# Substitutions in an antibody Fv against a Micrococcales toxin

The target was a toxin from Micrococcales, or possibly one domain of it. Its site was a largely helical surface bordered by a strand, mixing aromatic and aliphatic side chains with several acidic ones.

Target sequence: MSALLFTPAARVNLSEIWDYTEEHWDAGHAETYVLELHAAAERVAQNSSRGRPADEVRAGYRRYGIGRHLLFYLVRDDAVVIVRILHQRMDPTRHL

Starting Fv: VH: QVQLVQSGAEVKKPGSSVKVSCKASGYTFTNSIDHWVRQAPGQGLEWMGIIYLRSGVTYYNQRFKGRVTITADESTSTAYMELSSLRSEDTAVYYCARRFGDEFGLKYWGQGTLVTVSS VL: DIVMTQTPLSLSVTPGQPASISCRSSQSLVKFEGITYLHWYLQKPGQSPQLLIYKVSNRASGVPDRFSGSGSGTDFTLKISRVEAEDVGVYYCMQGYQTSLTFGQGTKLEIK

Predicted complex (target, then binder):
């Protein structure tokens, strides 16, 4: 079984993205985009090498781009842990 | 083929809590959104909130003011809705519902769970 | 919250005759791109609601073609070209434009 886990901080990131998208578009766009972020996380969980190394941000981290965001994740024994979901323009060293 | 099966009817006293379960039959717990809607006797439909089943991210109708909590248990493929500080006006049938694809409507509905709040 | 107002609240129809149900929203259900998040449900006696029409005019799988939806902006209509006995129940419109989903108050359809 391949586990996919979201940290509390990653869940907050999802909520913030949802709120922003709803405010600027609508609930349908927010729902669709957040589901796309979930689907990207599932793809990374199925093949954790799909993202790129992000050791320059923090040792052992990987990143995967989707839409306007980056999924930052760690690979553990039989799980992928989504640690943060940050906008592509943010400085990840300040948020990890 | 997808069916949402809810827990059975409950009778509760004012001030207590109720927790209604919703399990997808013939379908694994996946990247989808679980909605909760209630219907008081002889009344219309009232949306209560959602959970993104995979991440646990939730949104609630502010009219319940923190009385509603929606959770998911991946190990049992089940979503739960808990309503606390029950009042007689919370007597209703509680439904779970899910949307699939880009239809944006609630295509699949559970059978409903009657919750009766009485002294 | 967006208020959804249905008219009529009750409708009695002779079998084979048409029926029309109106739904009005307190604000536009579209912001960009033209997607209008207006859906219709039927709740037959003793049953859960079932999706009839999504995004104004698209029939859900298995819904007969005598059901049709139309409208734009704030005004929407559900039409049944020929009412049949199995169409009895309560019809609801619902907006999905905001996170806080809201339903119309319902239109009860009965057979004369």
């Amino acid at each position: 079984m391949s586990a996919l886990l979201f940290t509390p901080a990653a869940r907050v990131n999802l909520s913030e993205i949802w709120d922003y998208t709803e405010e600027h578009w609508d609930a349908g766009h927010a729902e669709t985009y957040v589901l796309e972020l979930h689907a990207a996380a599932e793809r990374v969980a199925q093949n954790s090498s799909r993202g790129r190394p992000a050791d320059e941000v923090r040792a052992g981290y990987r990143r995967y781009g989707i839409g306007r965001h980056l999924l930052f994740y760690l690979v553990r024994d039989d799980a992928v842990v989504i640690v943060r979901i940050l906008h592509q323009r943010m400085d990840p060293t300040r948020h990890l | 083929q997808v069916q949402l099966v809810q827990s059975g009817a409950e009778v509760k006293k004012p001030g207590s809590s109720v927790k209604v379960s919703c399990k997808a039959s013939g379908y694994t717990f996946t990247n989808s959104i679980d909605h909760w809607v209630r219907q008081a006797p002889g009344q219309g439909l009232e949306w209560m909130g959602i959970i993104y089943l995979r991440s646990g991210v939730t949104y609630y109708n502010q009219r319940f003011k923190g009385r509603v909590t929606i959770t998911a248990d991946e190990s049992t493929s089940t979503a739960y809705m808990e309503l606390s500080s029950l009042r007689s006006e919370d007597t209703a049938v509680y439904y779970c519902a899910r949307r699939f694809g880009d239809e944006f409507g609630l295509k699949y509905w559970g059978q409903g769970t009657l919750v009766t709040v009485s002294s | 919250d967006i208020v959804m107002t249905q008219t009529p609240l009750s409708l009695s129809v002779t079998p084979g005759q048409p029926a029309s149900i109106s739904c009005r929203s307190s604000q536009s259900l579209v912001k960009f791109e033209g997607i209008t998040y207006l859906h219709w449900y039927l709740q037959k006696p003793g049953q859960s609601p079932q999706l009839l029409i999504y995004k104004v005019s698209n029939r859900a799988s298995g819904v007969p073609d005598r059901f049709s939806g139309s409208g734009s902006g704030t005004d929407f209509t559900l039409k049944i070209s020929r009412v049949e006995a199995e169409d009895v129940g309560v019809y609801y419109c619902m907006q999905g434009y905001q996170t806080s989903l809201t339903f119309g108050q319902g239109t009860k359809l009965e057979i004369k």

Binder residues are labelled heavy or light and numbered sequentially along each chain. Structures and binding effects alike came from a computational model's assessment of the complex, not from measurement.

## Trial 1: light G96→T

Light G96→T was predicted to impair binding greatly relative to the starting design. The glycine, in CDR-L3, had only grazed target A27 and G28, and the variant could not be placed reliably on the target. The loop may have lacked room for a branched side chain, or needed glycine's backbone freedom.

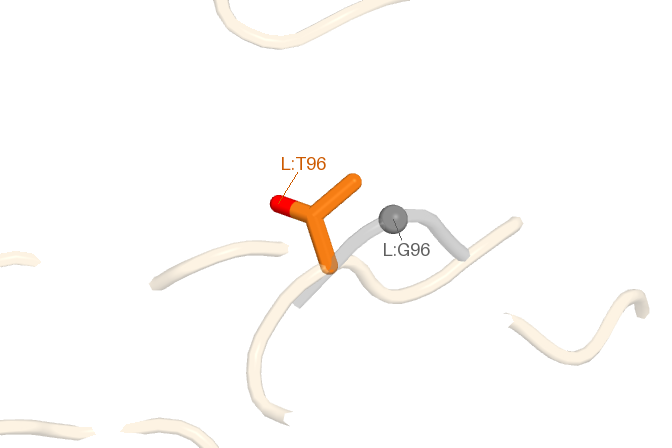
Light G96→T, with the old side chain gray and the new one orange; target residues, blue in close-ups, are too distant to appear here. Dashes in these pictures mark polar contacts in a single prediction; the description keeps to bonds found in a majority of the models.

## Trial 2: heavy Y52→N

With heavy Y52→N, the Fv was predicted to bind more weakly. The CDR-H2 tyrosine had rested against target W18, V34, L35 and H38. No dependable complex emerged for asparagine, but a small polar amide would plausibly cover this mostly nonpolar patch poorly.

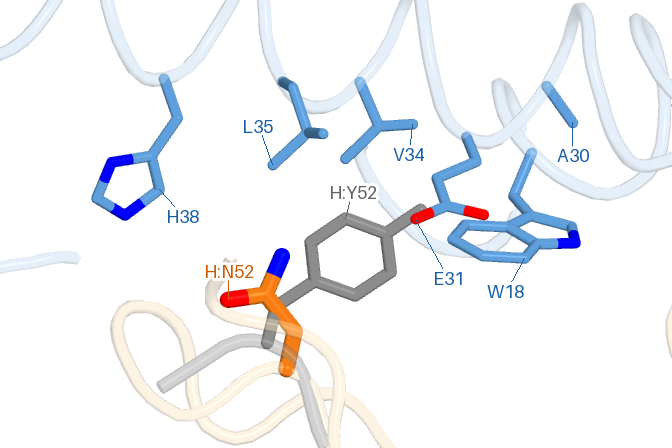
Heavy Y52→N beside target W18, V34, L35 and H38.

## Trial 3: heavy I33→G

Heavy I33→G was predicted to impair binding severely. In CDR-H1, the isoleucine had lain against target E31 and L35. The variant's placement was uncertain, although glycine has no side chain with which to replace that packing.

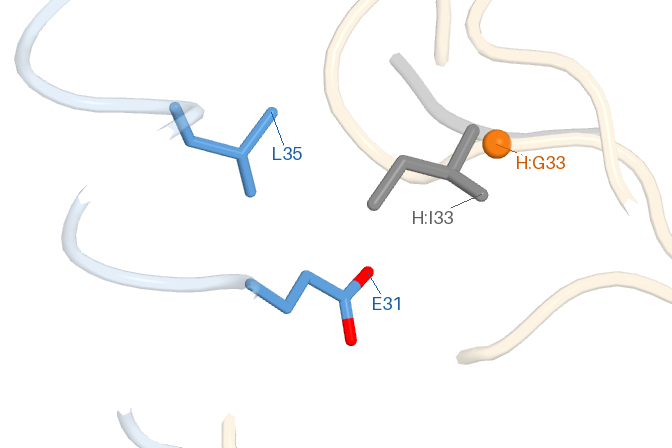
Heavy I33→G with target E31 and L35.

## Trial 4: heavy I33→W

The heavy I33→W variant was predicted to bind more weakly. It too lacked a reliable binding geometry, leaving the fate of the contacts with target E31 and L35 unknown. Since both removing and enlarging the side chain were unfavorable, the position appeared sensitive to size.

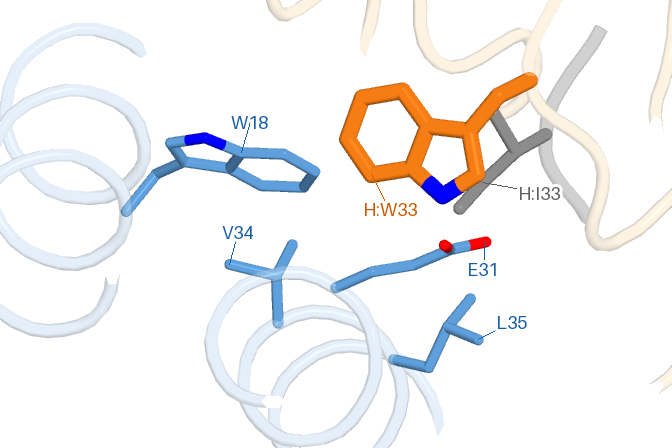
Heavy I33→W among target W18, E31, V34 and L35.

## Trial 5: light Y97→L

Light Y97→L was predicted to improve binding, and this variant became the running best. Like tyrosine, the leucine in CDR-L3 lay against target D26 and formed a backbone-to-backbone hydrogen bond with target A27. Such a bond requires no aromatic ring, but the unchanged contacts did not explain the gain.

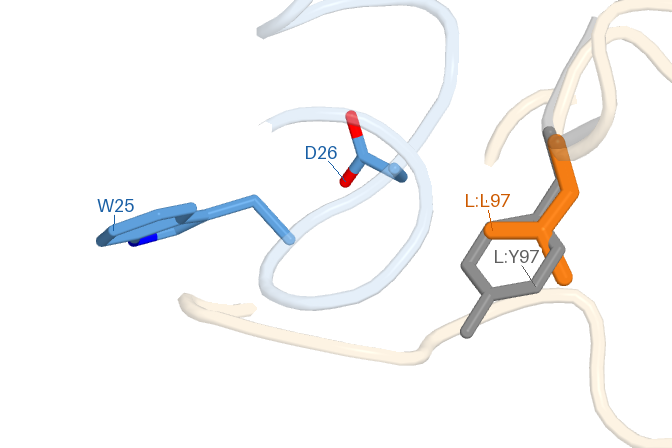
Light Y97→L beside target W25 and D26.

## Trial 6: heavy S32→A

Added to the new running best, heavy S32→A was predicted to impair binding. This CDR-H1 serine had made no persistent target contact, and alanine merely brushed target L35, while light Y37 lost its packing against target G28. The hydroxyl may have helped to shape the loop, an indirect role that the contacts could not establish.

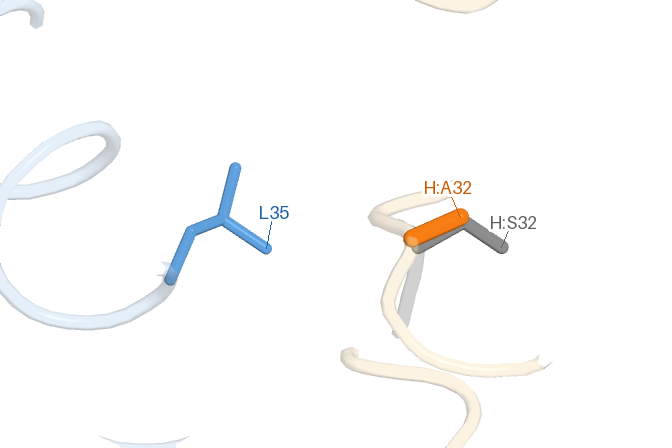
Heavy S32→A near target L35.

## Trial 7: heavy Y52→L

With heavy Y52→L, the Fv was predicted to bind much more tightly, and the substitution joined light Y97→L in the running best. Leucine kept tyrosine's packing against target W18 and H38 but gave up V34 and L35. Around it, heavy N31 gained a hydrogen bond to target H38, heavy I33 reached target W18, and heavy Y59 settled against target D19, although light L97 no longer rested on target D26.

Taken with the asparagine result, this suggested a preference for a compact hydrophobic residue, able to cover the patch while letting its neighbors approach.

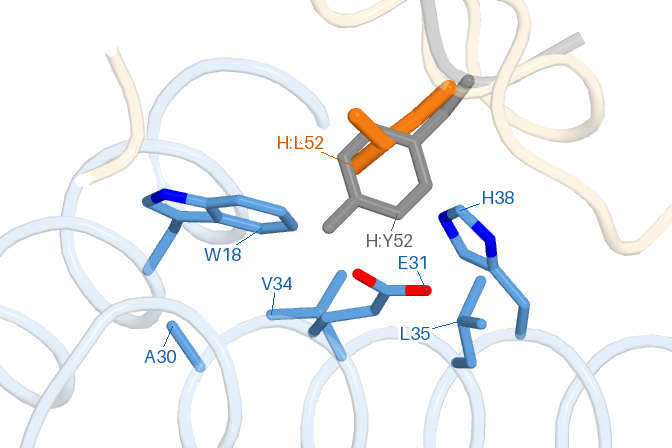
Heavy Y52→L facing target W18, V34, L35 and H38.

## Trial 8: light Q98→F

Light Q98→F was predicted to impair binding sharply. The CDR-L3 glutamine had made only glancing contact with target E22 and A27, and the variant yielded no trustworthy arrangement. A rigid nonpolar ring may have been hard to accommodate beside this acidic part of the site.

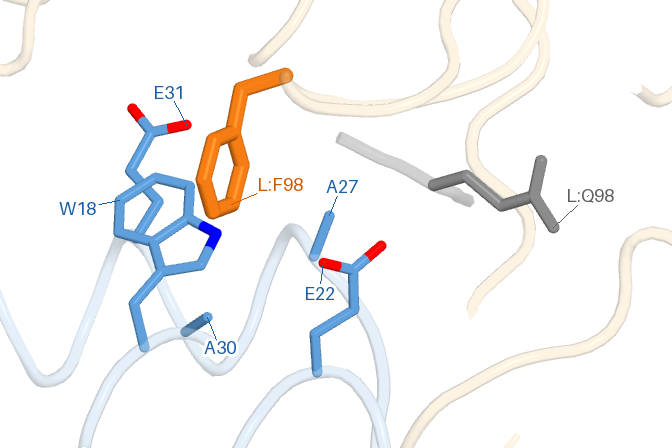
Light Q98→F, overlaid on the earlier design's pose, near target W18, E22, A27 and E31.

## Trial 9: heavy G56→L

Heavy G56→L left predicted binding essentially unchanged and was not retained. Leucine in CDR-H2 leaned on target R11, which glycine had scarcely reached, and heavy N31 added packing against target L35 and H38. The extra contact brought no evident benefit.

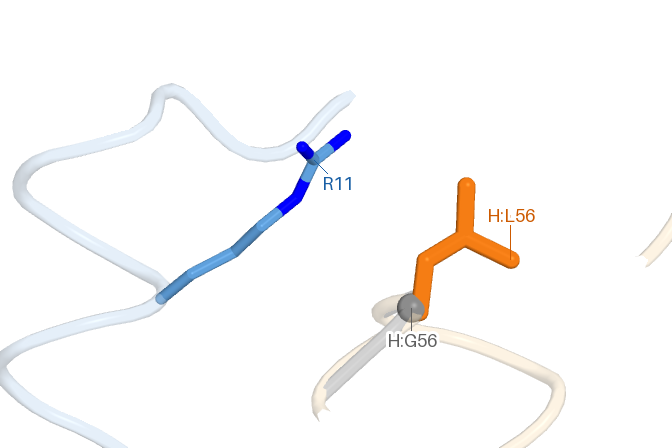
Heavy G56→L next to target R11.

## Trial 10: heavy I33→G

Heavy I33→G, now tested alongside both retained leucines, was again predicted to impair binding greatly. Packing against target W18, E31 and L35 gave way to a backbone hydrogen bond to E31. Heavy H35 also gained a bond to target E31, but heavy N31 lost its bonds to target H38 and the L35 backbone. The new contacts apparently could not make up for these losses.

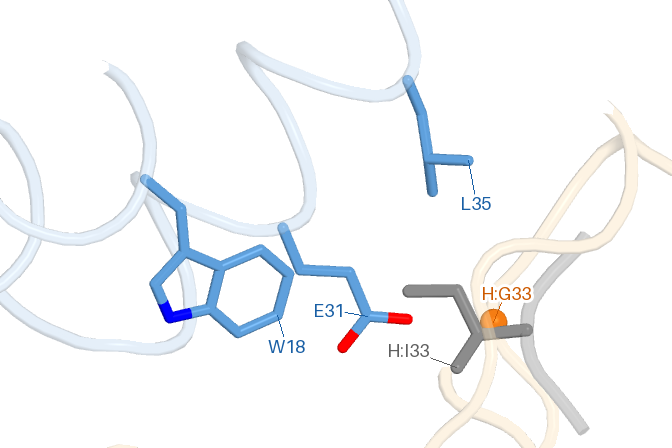
Heavy I33→G with target W18, E31 and L35.

## Trial 11: heavy R54→V

The heavy R54→V variant was predicted to bind about as tightly as the running best, which kept its arginine. Valine in CDR-H2 preserved packing against target F6, H38 and E42, but not L4. The arginine's salt bridge to target E42 in the starting design was already absent from the running best, which may explain why its charge was dispensable.

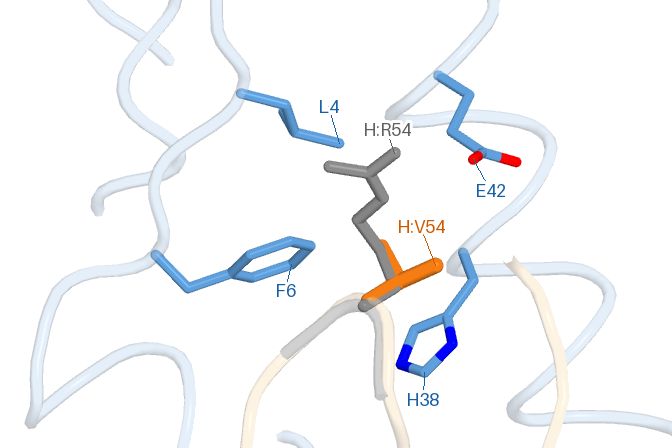
Heavy R54→V beside target L4, F6, H38 and E42.

## Trial 12: heavy V57→W

Heavy V57→W produced an Fv predicted to bind far more weakly. The CDR-H2 valine had sat against target R11 and L14, whereas tryptophan lay across L14, S15 and W18 and hydrogen-bonded to S15. Despite some gains nearby, heavy L52 lost its packing against target W18, and heavy N31 and Y59 lost bonds to target H38 and the S15 backbone, respectively. The large indole seemed to make its contacts at its neighbors' expense.

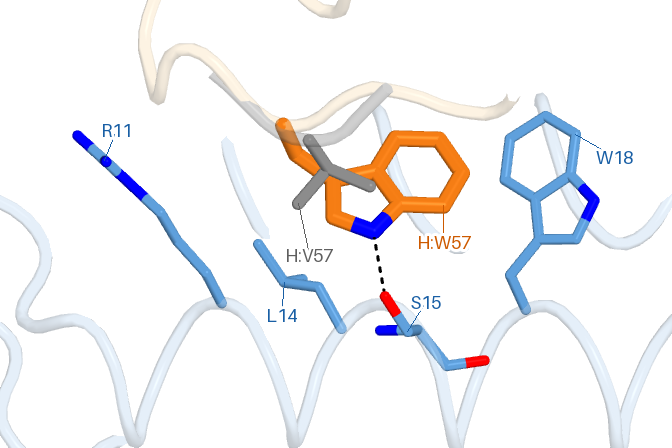
Heavy V57→W along target R11, L14, S15 and W18.

## Trial 13: heavy S55→Y

Heavy S55→Y was predicted to impair binding markedly. Tyrosine retained this CDR-H2 serine's contacts with target F6 and H38, including a hydrogen bond to H38, and added packing against target L14 and a backbone bond to target R11. However, heavy L52 lost its packing with target H38, heavy V57 its packing with target L14, and heavy N31 its bond to the target L35 backbone. Crowding was again a likely cause.

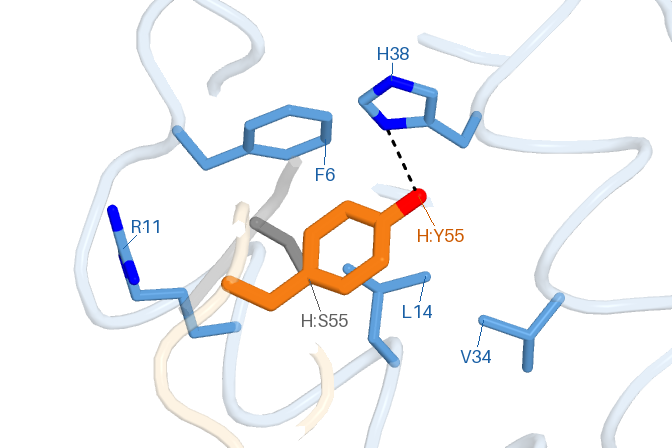
Heavy S55→Y among target F6, R11, L14 and H38.

## Trial 14: light T99→H

Light T99→H made no appreciable difference to predicted binding and was not carried forward. Histidine in CDR-L3 lost threonine's hydrogen bond to target W18, but still lay against that ring and bonded to target E22 through both backbone and side chain. These preserved interactions may account for the tolerance.

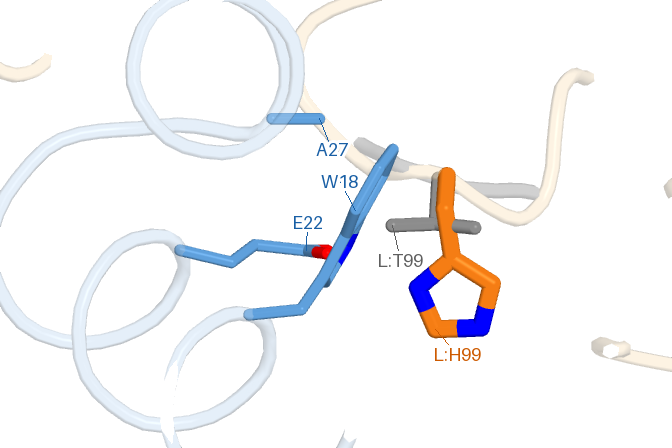
Light T99→H with target W18, E22 and A27.

## Trial 15: heavy I33→R

With heavy I33→R, the Fv was predicted to bind much more weakly. Arginine formed a salt bridge with target E31 but gave up isoleucine's packing against target W18 and L35. The Fv shifted on the target, and heavy N31 lost its hydrogen bonds. Pairing with a glutamate that heavy R99 already engaged in the running best was apparently a poor exchange for hydrophobic fit.

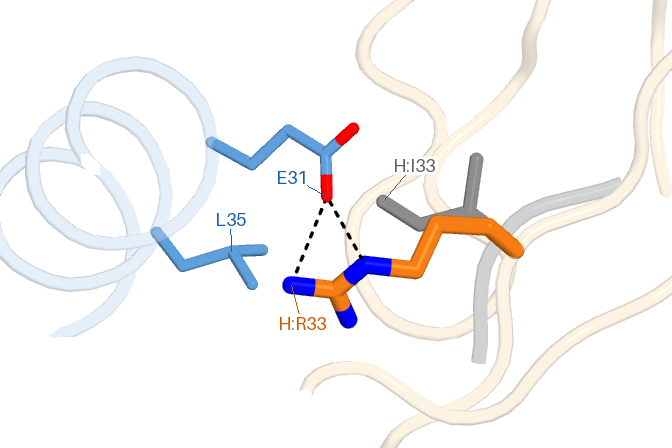
Heavy I33→R near target E31 and L35, with the old binder overlaid on the new pose.

## Trial 16: heavy V57→T

Heavy V57→T was predicted to impair binding. Where valine had nestled against target R11 and L14, threonine only skimmed these residues and S15. The two side chains are similar in shape, with a hydroxyl replacing a methyl, so this result and the tryptophan trial pointed to a need for both modest size and nonpolar character.

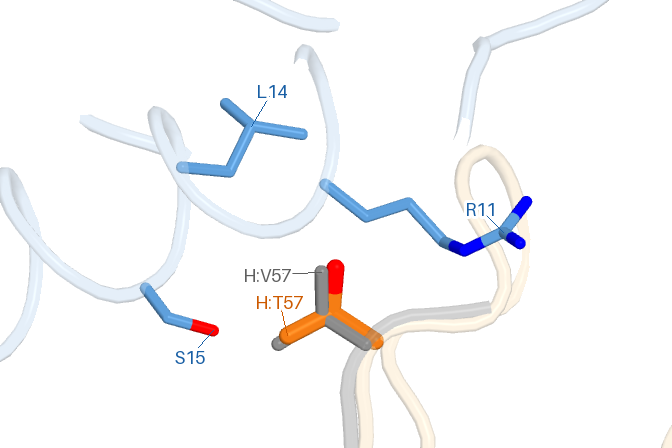
Heavy V57→T beside target R11, L14 and S15.

## Trial 17: light G34→D

Predicted binding was about the same after light G34→D, and glycine was kept. Neither residue at this CDR-L1 position engaged the target consistently. Light K31 lost its hydrogen bond to the backbone of target E22 without an evident penalty.

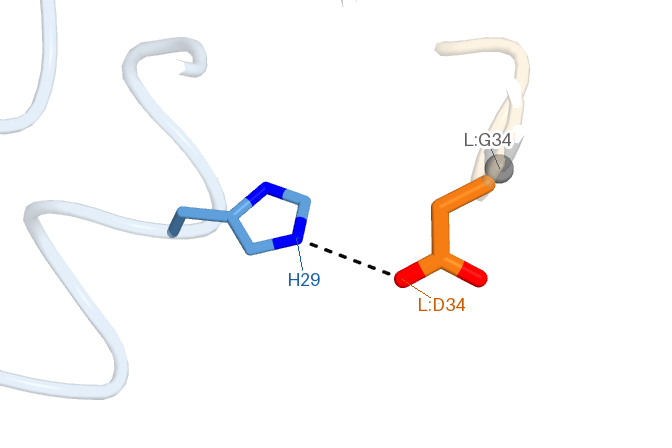
Light G34→D near target H29.

## Trial 18: heavy I33→Y

The heavy I33→Y variant was predicted to bind far more weakly. Tyrosine maintained the packing against target W18, E31 and L35 and added hydrogen bonds to the backbone of the latter two. Yet heavy N31 lost its bonds to target L35 and H38, and heavy I50 no longer rested on target W18. Across the glycine, tryptophan, arginine and tyrosine variants, the simplest inference was that isoleucine filled this space without disturbing its neighbors.

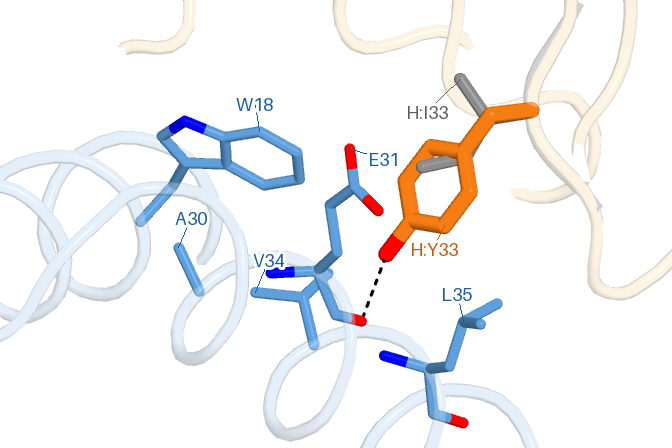
Heavy I33→Y among target W18, E31, V34 and L35.

## The final design: heavy Y52→L / light Y97→L

The best design overall carried heavy Y52→L / light Y97→L. It was predicted to bind much more tightly than the starting Fv, and its interface was modelled with confidence.

Final Fv: VH: QVQLVQSGAEVKKPGSSVKVSCKASGYTFTNSIDHWVRQAPGQGLEWMGIILLRSGVTYYNQRFKGRVTITADESTSTAYMELSSLRSEDTAVYYCARRFGDEFGLKYWGQGTLVTVSS VL: DIVMTQTPLSLSVTPGQPASISCRSSQSLVKFEGITYLHWYLQKPGQSPQLLIYKVSNRASGVPDRFSGSGSGTDFTLKISRVEAEDVGVYYCMQGLQTSLTFGQGTKLEIK

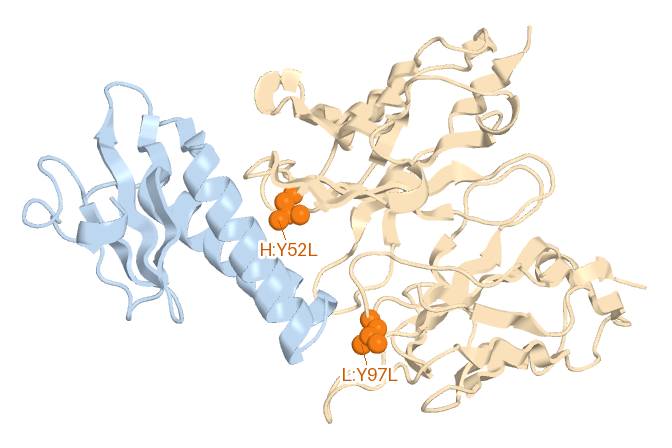
The final complex, with the target pale blue, the binder pale orange and the side chains from heavy Y52→L / light Y97→L as orange spheres.

## What the predictions favored

The predictions favored aliphatic side chains of moderate size around target W18, L35 and H38, with isoleucine at heavy 33 and leucine at heavy 52, supported by heavy I50. Nearby, they preferred a small serine at heavy 55, against target F6 and H38, and a nonpolar valine at heavy 57, against target R11 and L14. In the light chain, leucine was preferred to tyrosine at 97, while either threonine or histidine at 99 could hydrogen-bond to target E22.

Polar links surrounded this core, joining heavy N31 to target L35 and H38, heavy Y59 to target S15 and D19, heavy R99 to target E31, and light Y37 to target D26. These positions were never substituted, so their individual importance remained untested.

The predictions argued against glycine, arginine or aromatic residues at heavy 33, small polar replacements at heavy 52 and 57, and large rings at heavy 55, heavy 57 or light 98. They also favored keeping light G96 and heavy S32. On this surface, a side chain that fitted among its neighbors generally fared better than one that added contacts while displacing theirs.